# Varying a nanobody against bacterial phosphoribosyl-AMP cyclohydrolase

The target is bacterial phosphoribosyl-AMP cyclohydrolase: MNTTLDFDKAGGLVPAVAQDADTGEVLMLAWMNREAFDETVRTGRAVYFSRSRNKLWRKGEESGHFQEVRGVFVDCDADTVLLKVKQIGGAACHEGYKSCFFRQLNEGELKVVAERIFDPKAVYKK

The starting nanobody, numbered sequentially rather than by an antibody scheme, is: EVQLVESGGGLVQAGGSLRLFCAASGFTFSDYWMAWLRQAPGKRREWVATIAVAGNAQYADSVKDRFTISRDNAKNTVSLQMNSLKPEDTAIYFCARANLLGLFEEVESYDYWGQGTQVTVSS

A model of the two together, with the target as the first chain:
């Protein structure tokens, strides 16, 4: 399925922002190649590309904490995706926070400014 | 030419069930997300359920666990099984083809619509 995204402009990967469809809170930023984007559109569940593992990352495949797609948005020059999602399990972050942006820079230091929703060790097996 | 034709509406007692059908033609059905939306008298059209190409489904909170959307790509049909119907489910139900750009709750996210089928739930 051809799309309007310009993967060639971005060297085969586009950034993908996940946003809570109900609250508007930004949950995470990750990357998609064409295969990840196509599977996301086909299934309605967010699929990213892990640069460190060089493979597809099917968000929630292990935990059941899928990101159900409620809307797909493309930026004005077609090189960035915004996914509005329902985050199953409530936490997008591996460390158990709703958002991966749970630390605030305050006077030169990073401070945790969110509450942990679940214990990562209890969810992600060992 | 894209056509969506709904059927299966009618009058049903509260607590009852209905199954709606949507026959699609004029496009490659298996490439598109499909949805049901509804419009009650005096209200704006609201999203009910959406089904992805691969068959994954999503539901509005008001119908979750009572309604089931399904698709048959071989027959180019979408259906909506409606159980435990309530008077507040009374509406015209529309089959719609999704354009994947935008929010599913917004009517602008759908580029083709059926004529609708009336569902009336009596108390």
């Amino acid at each position: 399925m051809n799309t309007t995204l310009d993967f060639d402009k971005a060297g085969g990967l586009v950034p993908a922002v996940a946003q809570d469809a109900d609250t508007g809170e930004v949950l995470m930023l990750a990357w998609m190649n064409r295969e990840a984007f196509d599977e996301t559109v086909r299934t309605g569940r967010a699929v990213y590309f892990s640069r460190s593992r060089n493979k597809l990352w099917r968000k929630g495949e292990e935990s059941g904490h899928f990101q159900e797609v409620r809307g797909v948005f493309v930026d004005c020059d077609a090189d960035t995706v915004l996914l509005k999602v329902k985050q199953i399990g409530g936490a997008a972050c591996h460390e158990g926070y709703k958002s991966c942006f749970f630390r605030q820079l305050n006077e030169g230091e990073l401070k945790v400014v969110a509450e942990r929703i679940f214990d990562p060790k209890a969810v992600y097996k060992k | 030419e894209v056509q969506l034709v709904e059927s299966g509406g009618g009058l049903v007692q509260a607590g009852g069930s209905l199954r709606l059908f949507c026959a699609a033609s004029g496009f490659t059905f298996s490439d598109y997300w499909m949805a049901w939306l509804r419009q009650a008298p005096g209200k704006r059209r609201e999203w009910v359920a959406t089904i992805a190409v691969a068959g994954n489904a999503q539901y509005a909170d008001s119908v979750k666990d009572r309604f089931t959307i399904s698709r048959d790509n071989a027959k180019n049909t979408v259906s909506l099984q409606m159980n435990s119907l309530k008077p507040e489910d009374t509406a015209i139900y529309f089959c719609a083809r999704a354009n994947l750009l935008g929010l599913f709750e917004e009517v602008e996210s759908y580029d083709y619509w059926g004529q609708g089928t009336q569902v009336t739930v009596s108390s």

All structures and outcomes here are computed predictions, untested by experiment.

## Valine 53 to methionine

The binder's Val53, in the CDR2 loop, rests against the target's Arg42, and their backbones share a hydrogen bond. With methionine here, the predicted binding outlook is positive, and this variant becomes the best design so far.

Met53 keeps both contacts and also reaches target Val41, while the binder's Trp33 picks up target Val69. A longer nonpolar side chain probably covers more of the helix that carries Val41 and Arg42.

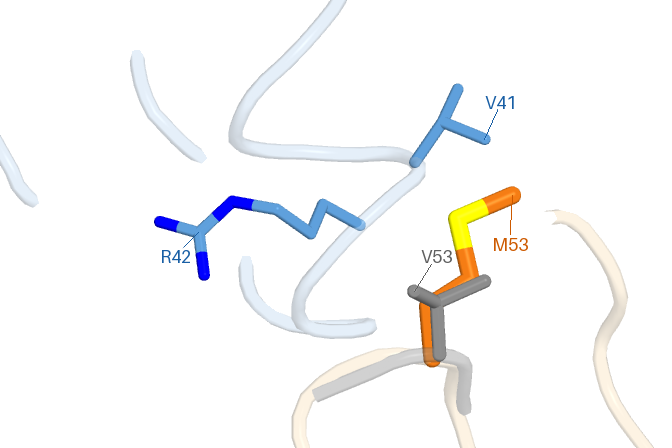
Valine 53 to methionine beside target Val41 and Arg42, with the old side chain gray, the new one orange and target residues blue. Throughout, dashed lines are the polar contacts of just the one model drawn; only those that persist from model to model count as bonds in the text.

## Glycine 102 to serine

Gly102, in the binder's CDR3 loop, only grazes target Arg70, Gly71 and Phe73. Serine is predicted to leave the binder holding on about as tightly, so glycine stays.

Ser102 brushes target Arg70, Gly71 and Val72, apparently too lightly for its hydroxyl to add anything.

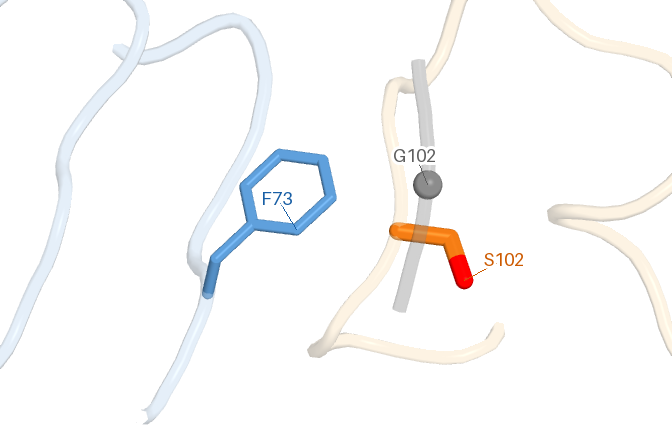
Glycine 102 to serine, with target Phe73.

## Glycine 102 to glutamine

This variant gives the same lightly touching glycine a longer polar side chain. The mutant's predicted class is affinity-neutral, and it is not kept.

Gln102 skims the same three target residues as glycine, although the binder's Leu103 gains contact with target Arg70. Together with serine, this suggests that position 102 contributes little.

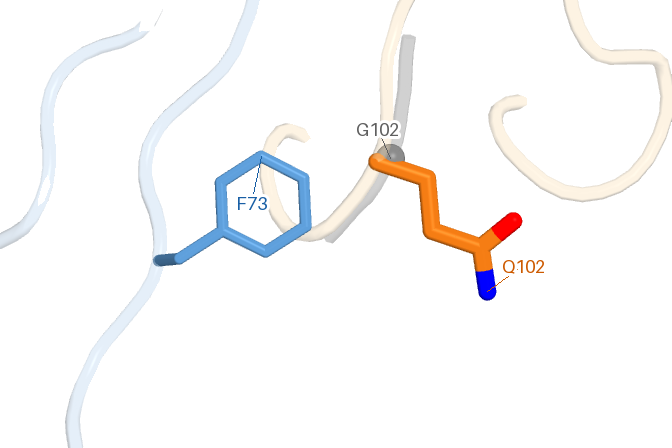
Glycine 102 to glutamine, with target Phe73.

## Alanine 52 to aspartate

The binder's Ala52, in CDR2, sits against Thr43 of the target helix. The model's output for aspartate is greatly impaired binding, so alanine stays.

No reliable bound arrangement emerges, which leaves no contacts to inspect. One plausible cause is the cost of stripping water from a charged group in a snug site.

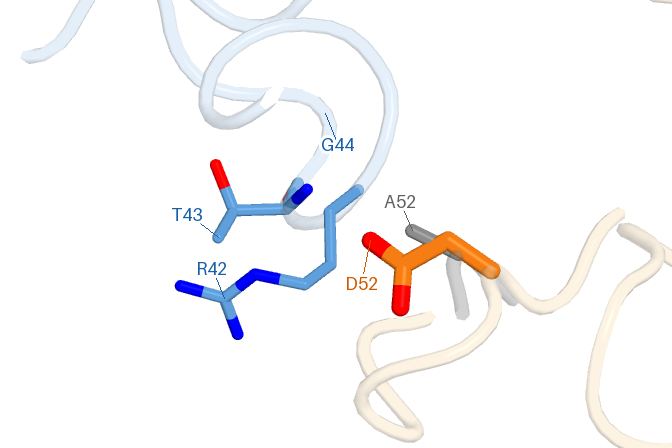
Alanine 52 to aspartate, with target Arg42, Thr43 and Gly44.

## Tryptophan 33 to tyrosine

Trp33, in the binder's CDR1, hydrogen-bonds to the backbone of target Val41 and lies against Val41, Gly44 and Val69. On this target, tyrosine is a predicted impairment and is dropped.

Tyr33 hydrogen-bonds to the backbones of both Val41 and Gly44, but of the three packing partners it keeps only Val41. The extra bond seemingly cannot replace the coverage of tryptophan's double ring.

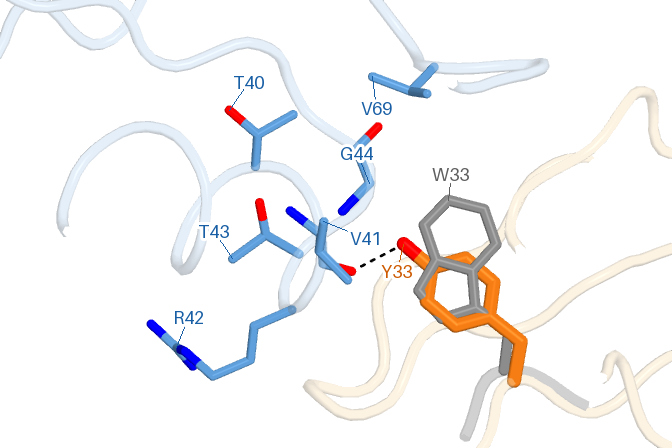
Tryptophan 33 to tyrosine, with target Thr40 through Gly44 and Val69.

## Methionine 53 to aspartate

The binder's Met53 touches target Val41 and Arg42 and bonds to the Arg42 backbone. For aspartate, the computed binding outlook is strongly negative, and methionine remains.

Asp53 keeps both Arg42 contacts but loses Val41. An acid beside an arginine looks attractive, yet no salt bridge appears, so the mutation probably trades nonpolar contact for an unpaired charge.

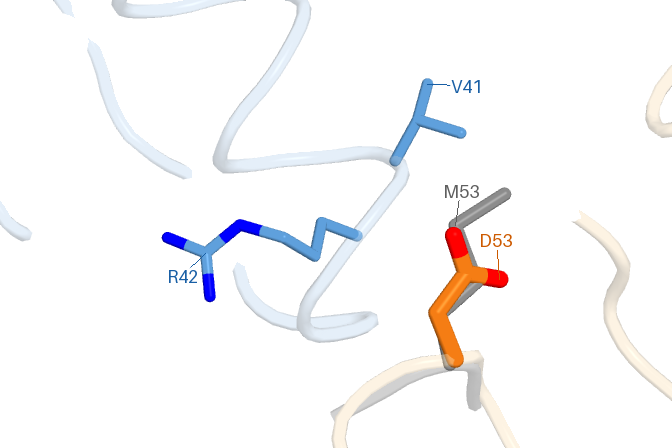
Methionine 53 to aspartate, with target Val41 and Arg42.

## Phenylalanine 104 to isoleucine

Phe104, in the binder's CDR3, leans on Arg70 in a target strand. Isoleucine is expected to leave the binder gripping more tightly, and it joins Met53 in the best design so far.

Ile104 still leans on Arg70 and makes a backbone-to-backbone hydrogen bond with it, one also seen in the starting design. The binder's Leu103 gains target Arg70 and Phe73. Less favorably, binder Glu105 approaches the like-charged target Asp22, and binder Asn56 loses its packing against target Thr43. Isoleucine branches next to the backbone and favors extended conformations, which may help CDR3 line up along the strand.

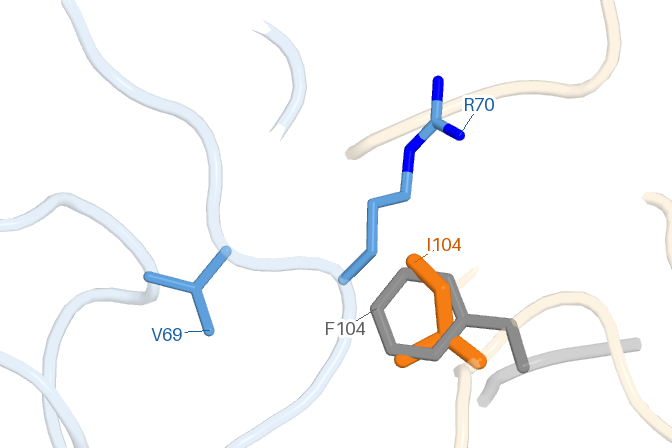
Phenylalanine 104 to isoleucine, with target Val69 and Arg70.

## Asparagine 56 to glutamine

Asn56, in the binder's CDR2, now hydrogen-bonds to the backbone of target Thr43 and touches Arg45. The glutamine mutant is classed as affinity-neutral in the prediction, so asparagine stays.

Gln56 rests against both Thr43 and Arg45 but lacks the hydrogen bond, which looks like an even trade.

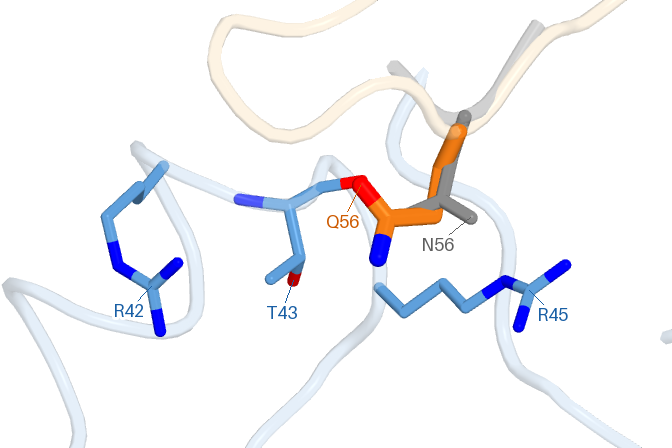
Asparagine 56 to glutamine, with target Arg42, Thr43 and Arg45.

## Glutamine 58 to tryptophan

The binder's Gln58, in CDR2, lies against target Glu68 and hydrogen-bonds to Arg70 and the Val69 backbone. For tryptophan, the model returns severely impaired binding, and the variant is set aside.

Trp58 touches target Gly44 and Glu68 but makes neither hydrogen bond. The binder's Glu105 also loses its packing against Arg70 and its closeness to Asp22. Glutamine's amide can both donate and accept hydrogen bonds, and a bulky ring is probably a poor substitute along this strand.

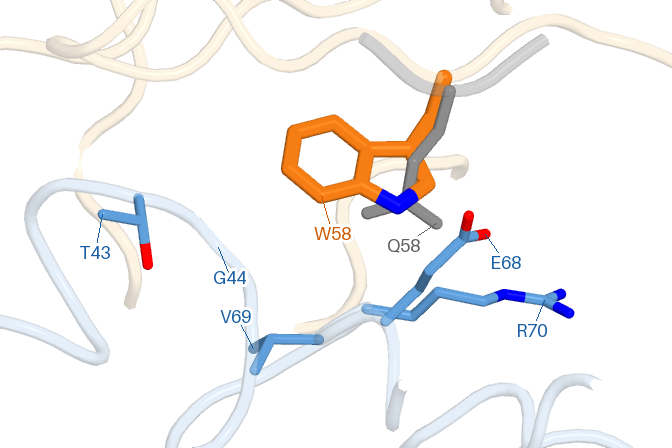
Glutamine 58 to tryptophan, with target Thr43, Gly44 and Glu68 through Arg70.

## Alanine 52 to tryptophan

Here the largest side chain replaces the methyl group that binder Ala52 sets against target Thr43. The prediction on this target is a major impairment, so alanine is retained.

Trp52 reaches target Val41, Thr43, Gly44 and Val69. Binder Met53 also gains target Met1, and binder Leu101 and Gly102 gain target Val72. However, the binder's Trp33 loses Gly44 and Val69, and its Asn56 loses the bond to Thr43. The new ring seems to take over space that Trp33 uses, so added contacts need not mean a better fit.

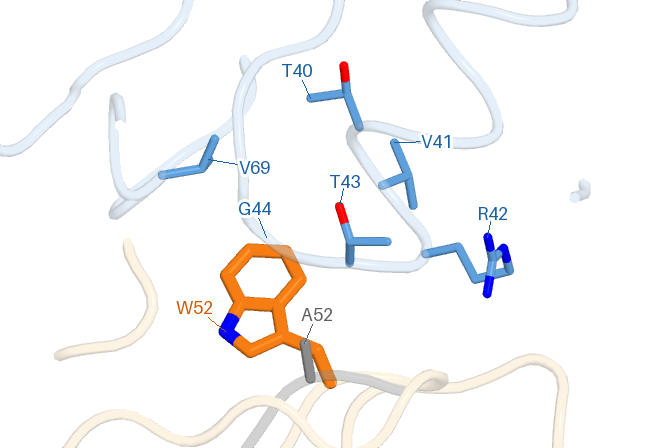
Alanine 52 to tryptophan, with target Thr40 through Gly44 and Val69.

## Isoleucine 104 to leucine

The binder's Ile104 meets target Arg70 through packing and a backbone hydrogen bond. With its isomer leucine, the modelled binding outlook is negative, and isoleucine stays.

Leu104 makes the same contacts, so these do not explain the result. Elsewhere, packing is lost between binder Asn56 and target Arg45, and between binder Glu105 and Arg70. Like phenylalanine, leucine has no branch next to the backbone, which may change how the loop sits.

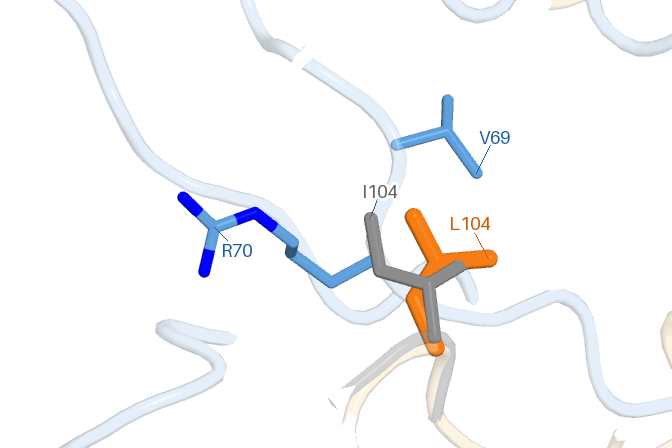
Isoleucine 104 to leucine, with target Val69 and Arg70.

## Tryptophan 33 to threonine

In the best design so far, Trp33 bonds to the backbone of target Val41 and covers Gly44 and Val69. Threonine is predicted to leave the binder attached far less tightly and is not adopted.

The model cannot place this variant with confidence. Threonine is presumably too short to span the target's helix and strand as tryptophan does.

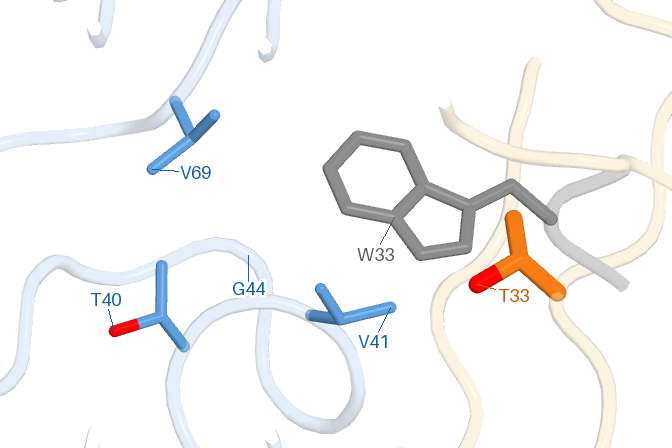
Tryptophan 33 to threonine, with target Thr40, Val41, Gly44 and Val69.

## Alanine 52 to threonine

This mutation adds a hydroxyl and a methyl group where binder Ala52 meets target Thr43. The computed classification is affinity-neutral, and alanine carries on.

Thr52 keeps that contact and hydrogen-bonds to the backbones of target Arg42 and Thr43. Those bonds may only repay the cost of taking the hydroxyl out of water. Given the aspartate and tryptophan results, the site appears to accept small, uncharged residues.

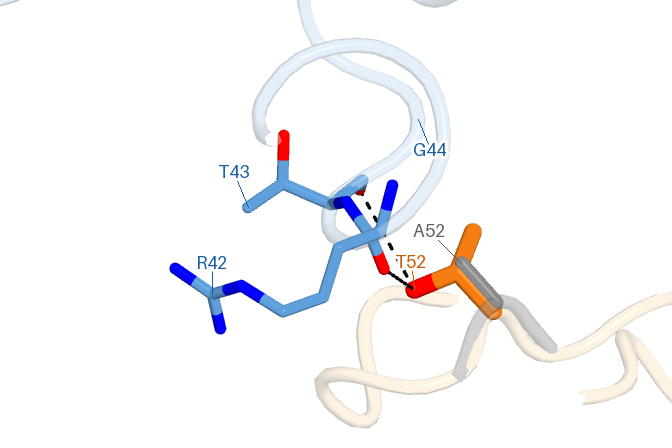
Alanine 52 to threonine, with target Arg42, Thr43 and Gly44.

## Methionine 53 to threonine

The binder's Met53 now rests on target Arg42 alone, with their backbones still hydrogen-bonded. The model's verdict on threonine is impaired binding, so methionine is kept.

Thr53 retains the backbone bond and adds another to the Arg42 backbone, but no longer packs against that residue. Binder Asn56 swaps its hydrogen bond to target Thr43 for simple contact. As with valine and aspartate, the comparison suggests that nonpolar reach matters here.

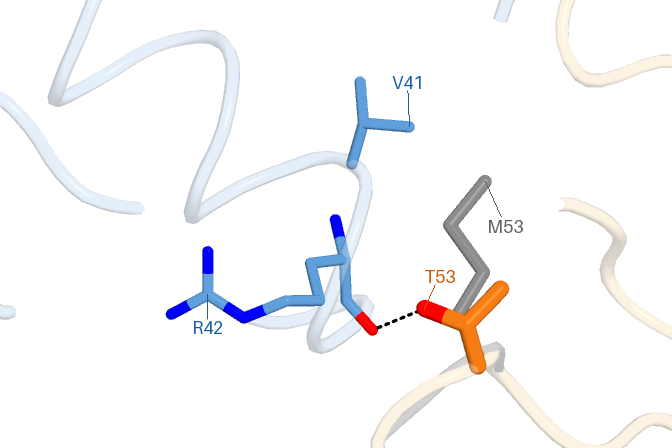
Methionine 53 to threonine, with target Val41 and Arg42.

## Tryptophan 33 to glutamate

A flexible acid replaces binder Trp33, whose ring covers target Gly44 and Val69 and bonds to the Val41 backbone. Against this target, the expected result is a large impairment, and tryptophan stays.

No dependable complex is predicted, so contacts cannot supply the reason. Glutamate lacks a broad ring, and its charged side chain cannot donate a hydrogen bond to a backbone carbonyl. Both differences probably matter.

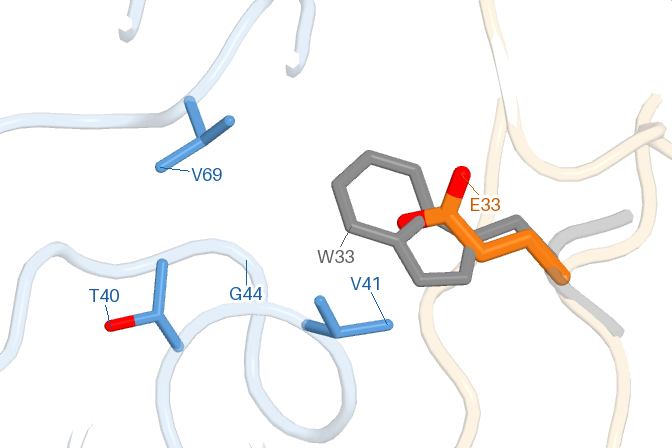
Tryptophan 33 to glutamate, with target Thr40, Val41, Gly44 and Val69.

## Leucine 100 to methionine

Leu100, in the binder's CDR3, makes only glancing contact with target Met1, Val41 and Val72. The predicted binding outlook for methionine is neutral, so leucine remains.

Met100 just brushes Val72. The position seems too peripheral for this swap of nonpolar side chains to register.

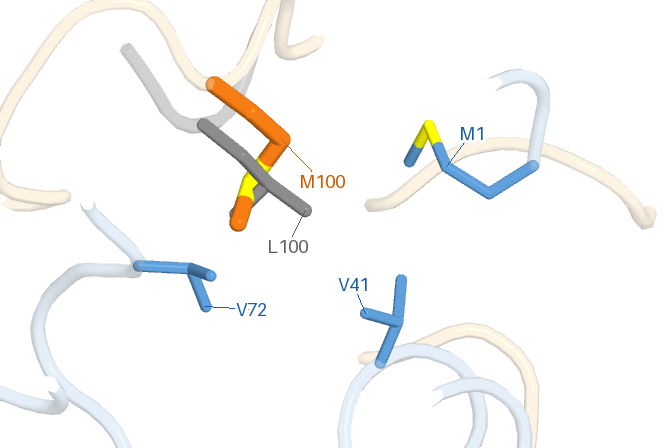
Leucine 100 to methionine, with target Met1, Val41 and Val72.

## The resulting design

The best design overall carries valine 53 to methionine and phenylalanine 104 to isoleucine: EVQLVESGGGLVQAGGSLRLFCAASGFTFSDYWMAWLRQAPGKRREWVATIAMAGNAQYADSVKDRFTISRDNAKNTVSLQMNSLKPEDTAIYFCARANLLGLIEEVESYDYWGQGTQVTVSS

It is predicted to bind far better than the starting nanobody, though confidence in its modelled interface is moderate.

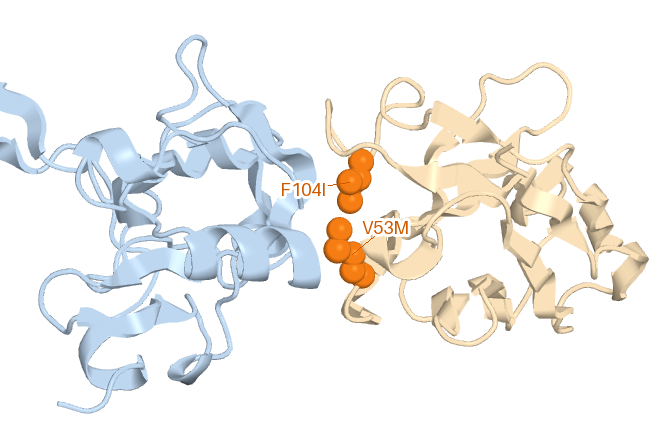
The whole final complex, with the target pale blue, the binder pale orange and the side chains that differ from the start as orange spheres.

## What this target wants from a binder

The predictions favor a binder that holds two neighboring features of the target: the helix end from Val41 to Thr43, and the strand around Val69 and Arg70.

On the helix side, they favor tryptophan at binder position 33, where it bridges to the strand, and a long nonpolar side chain such as methionine at 53. Position 52 does best with something small and uncharged, either alanine or threonine, while 56 accepts asparagine or glutamine.

Along the strand, they favor a hydrogen-bonding glutamine at binder position 58, and isoleucine over leucine or phenylalanine at 104. The binder's Leu103 lies against target Arg70, Phe73 and Lys84, and its Glu105 forms a salt bridge with Arg70, but no variant tests either position. The mutations tried at 100 and 102 make little difference.

The predictions argue against acids at binder positions 33, 52 and 53, against tryptophan at 52 or 58, and against giving up packing at 33 or 53 for an extra hydrogen bond.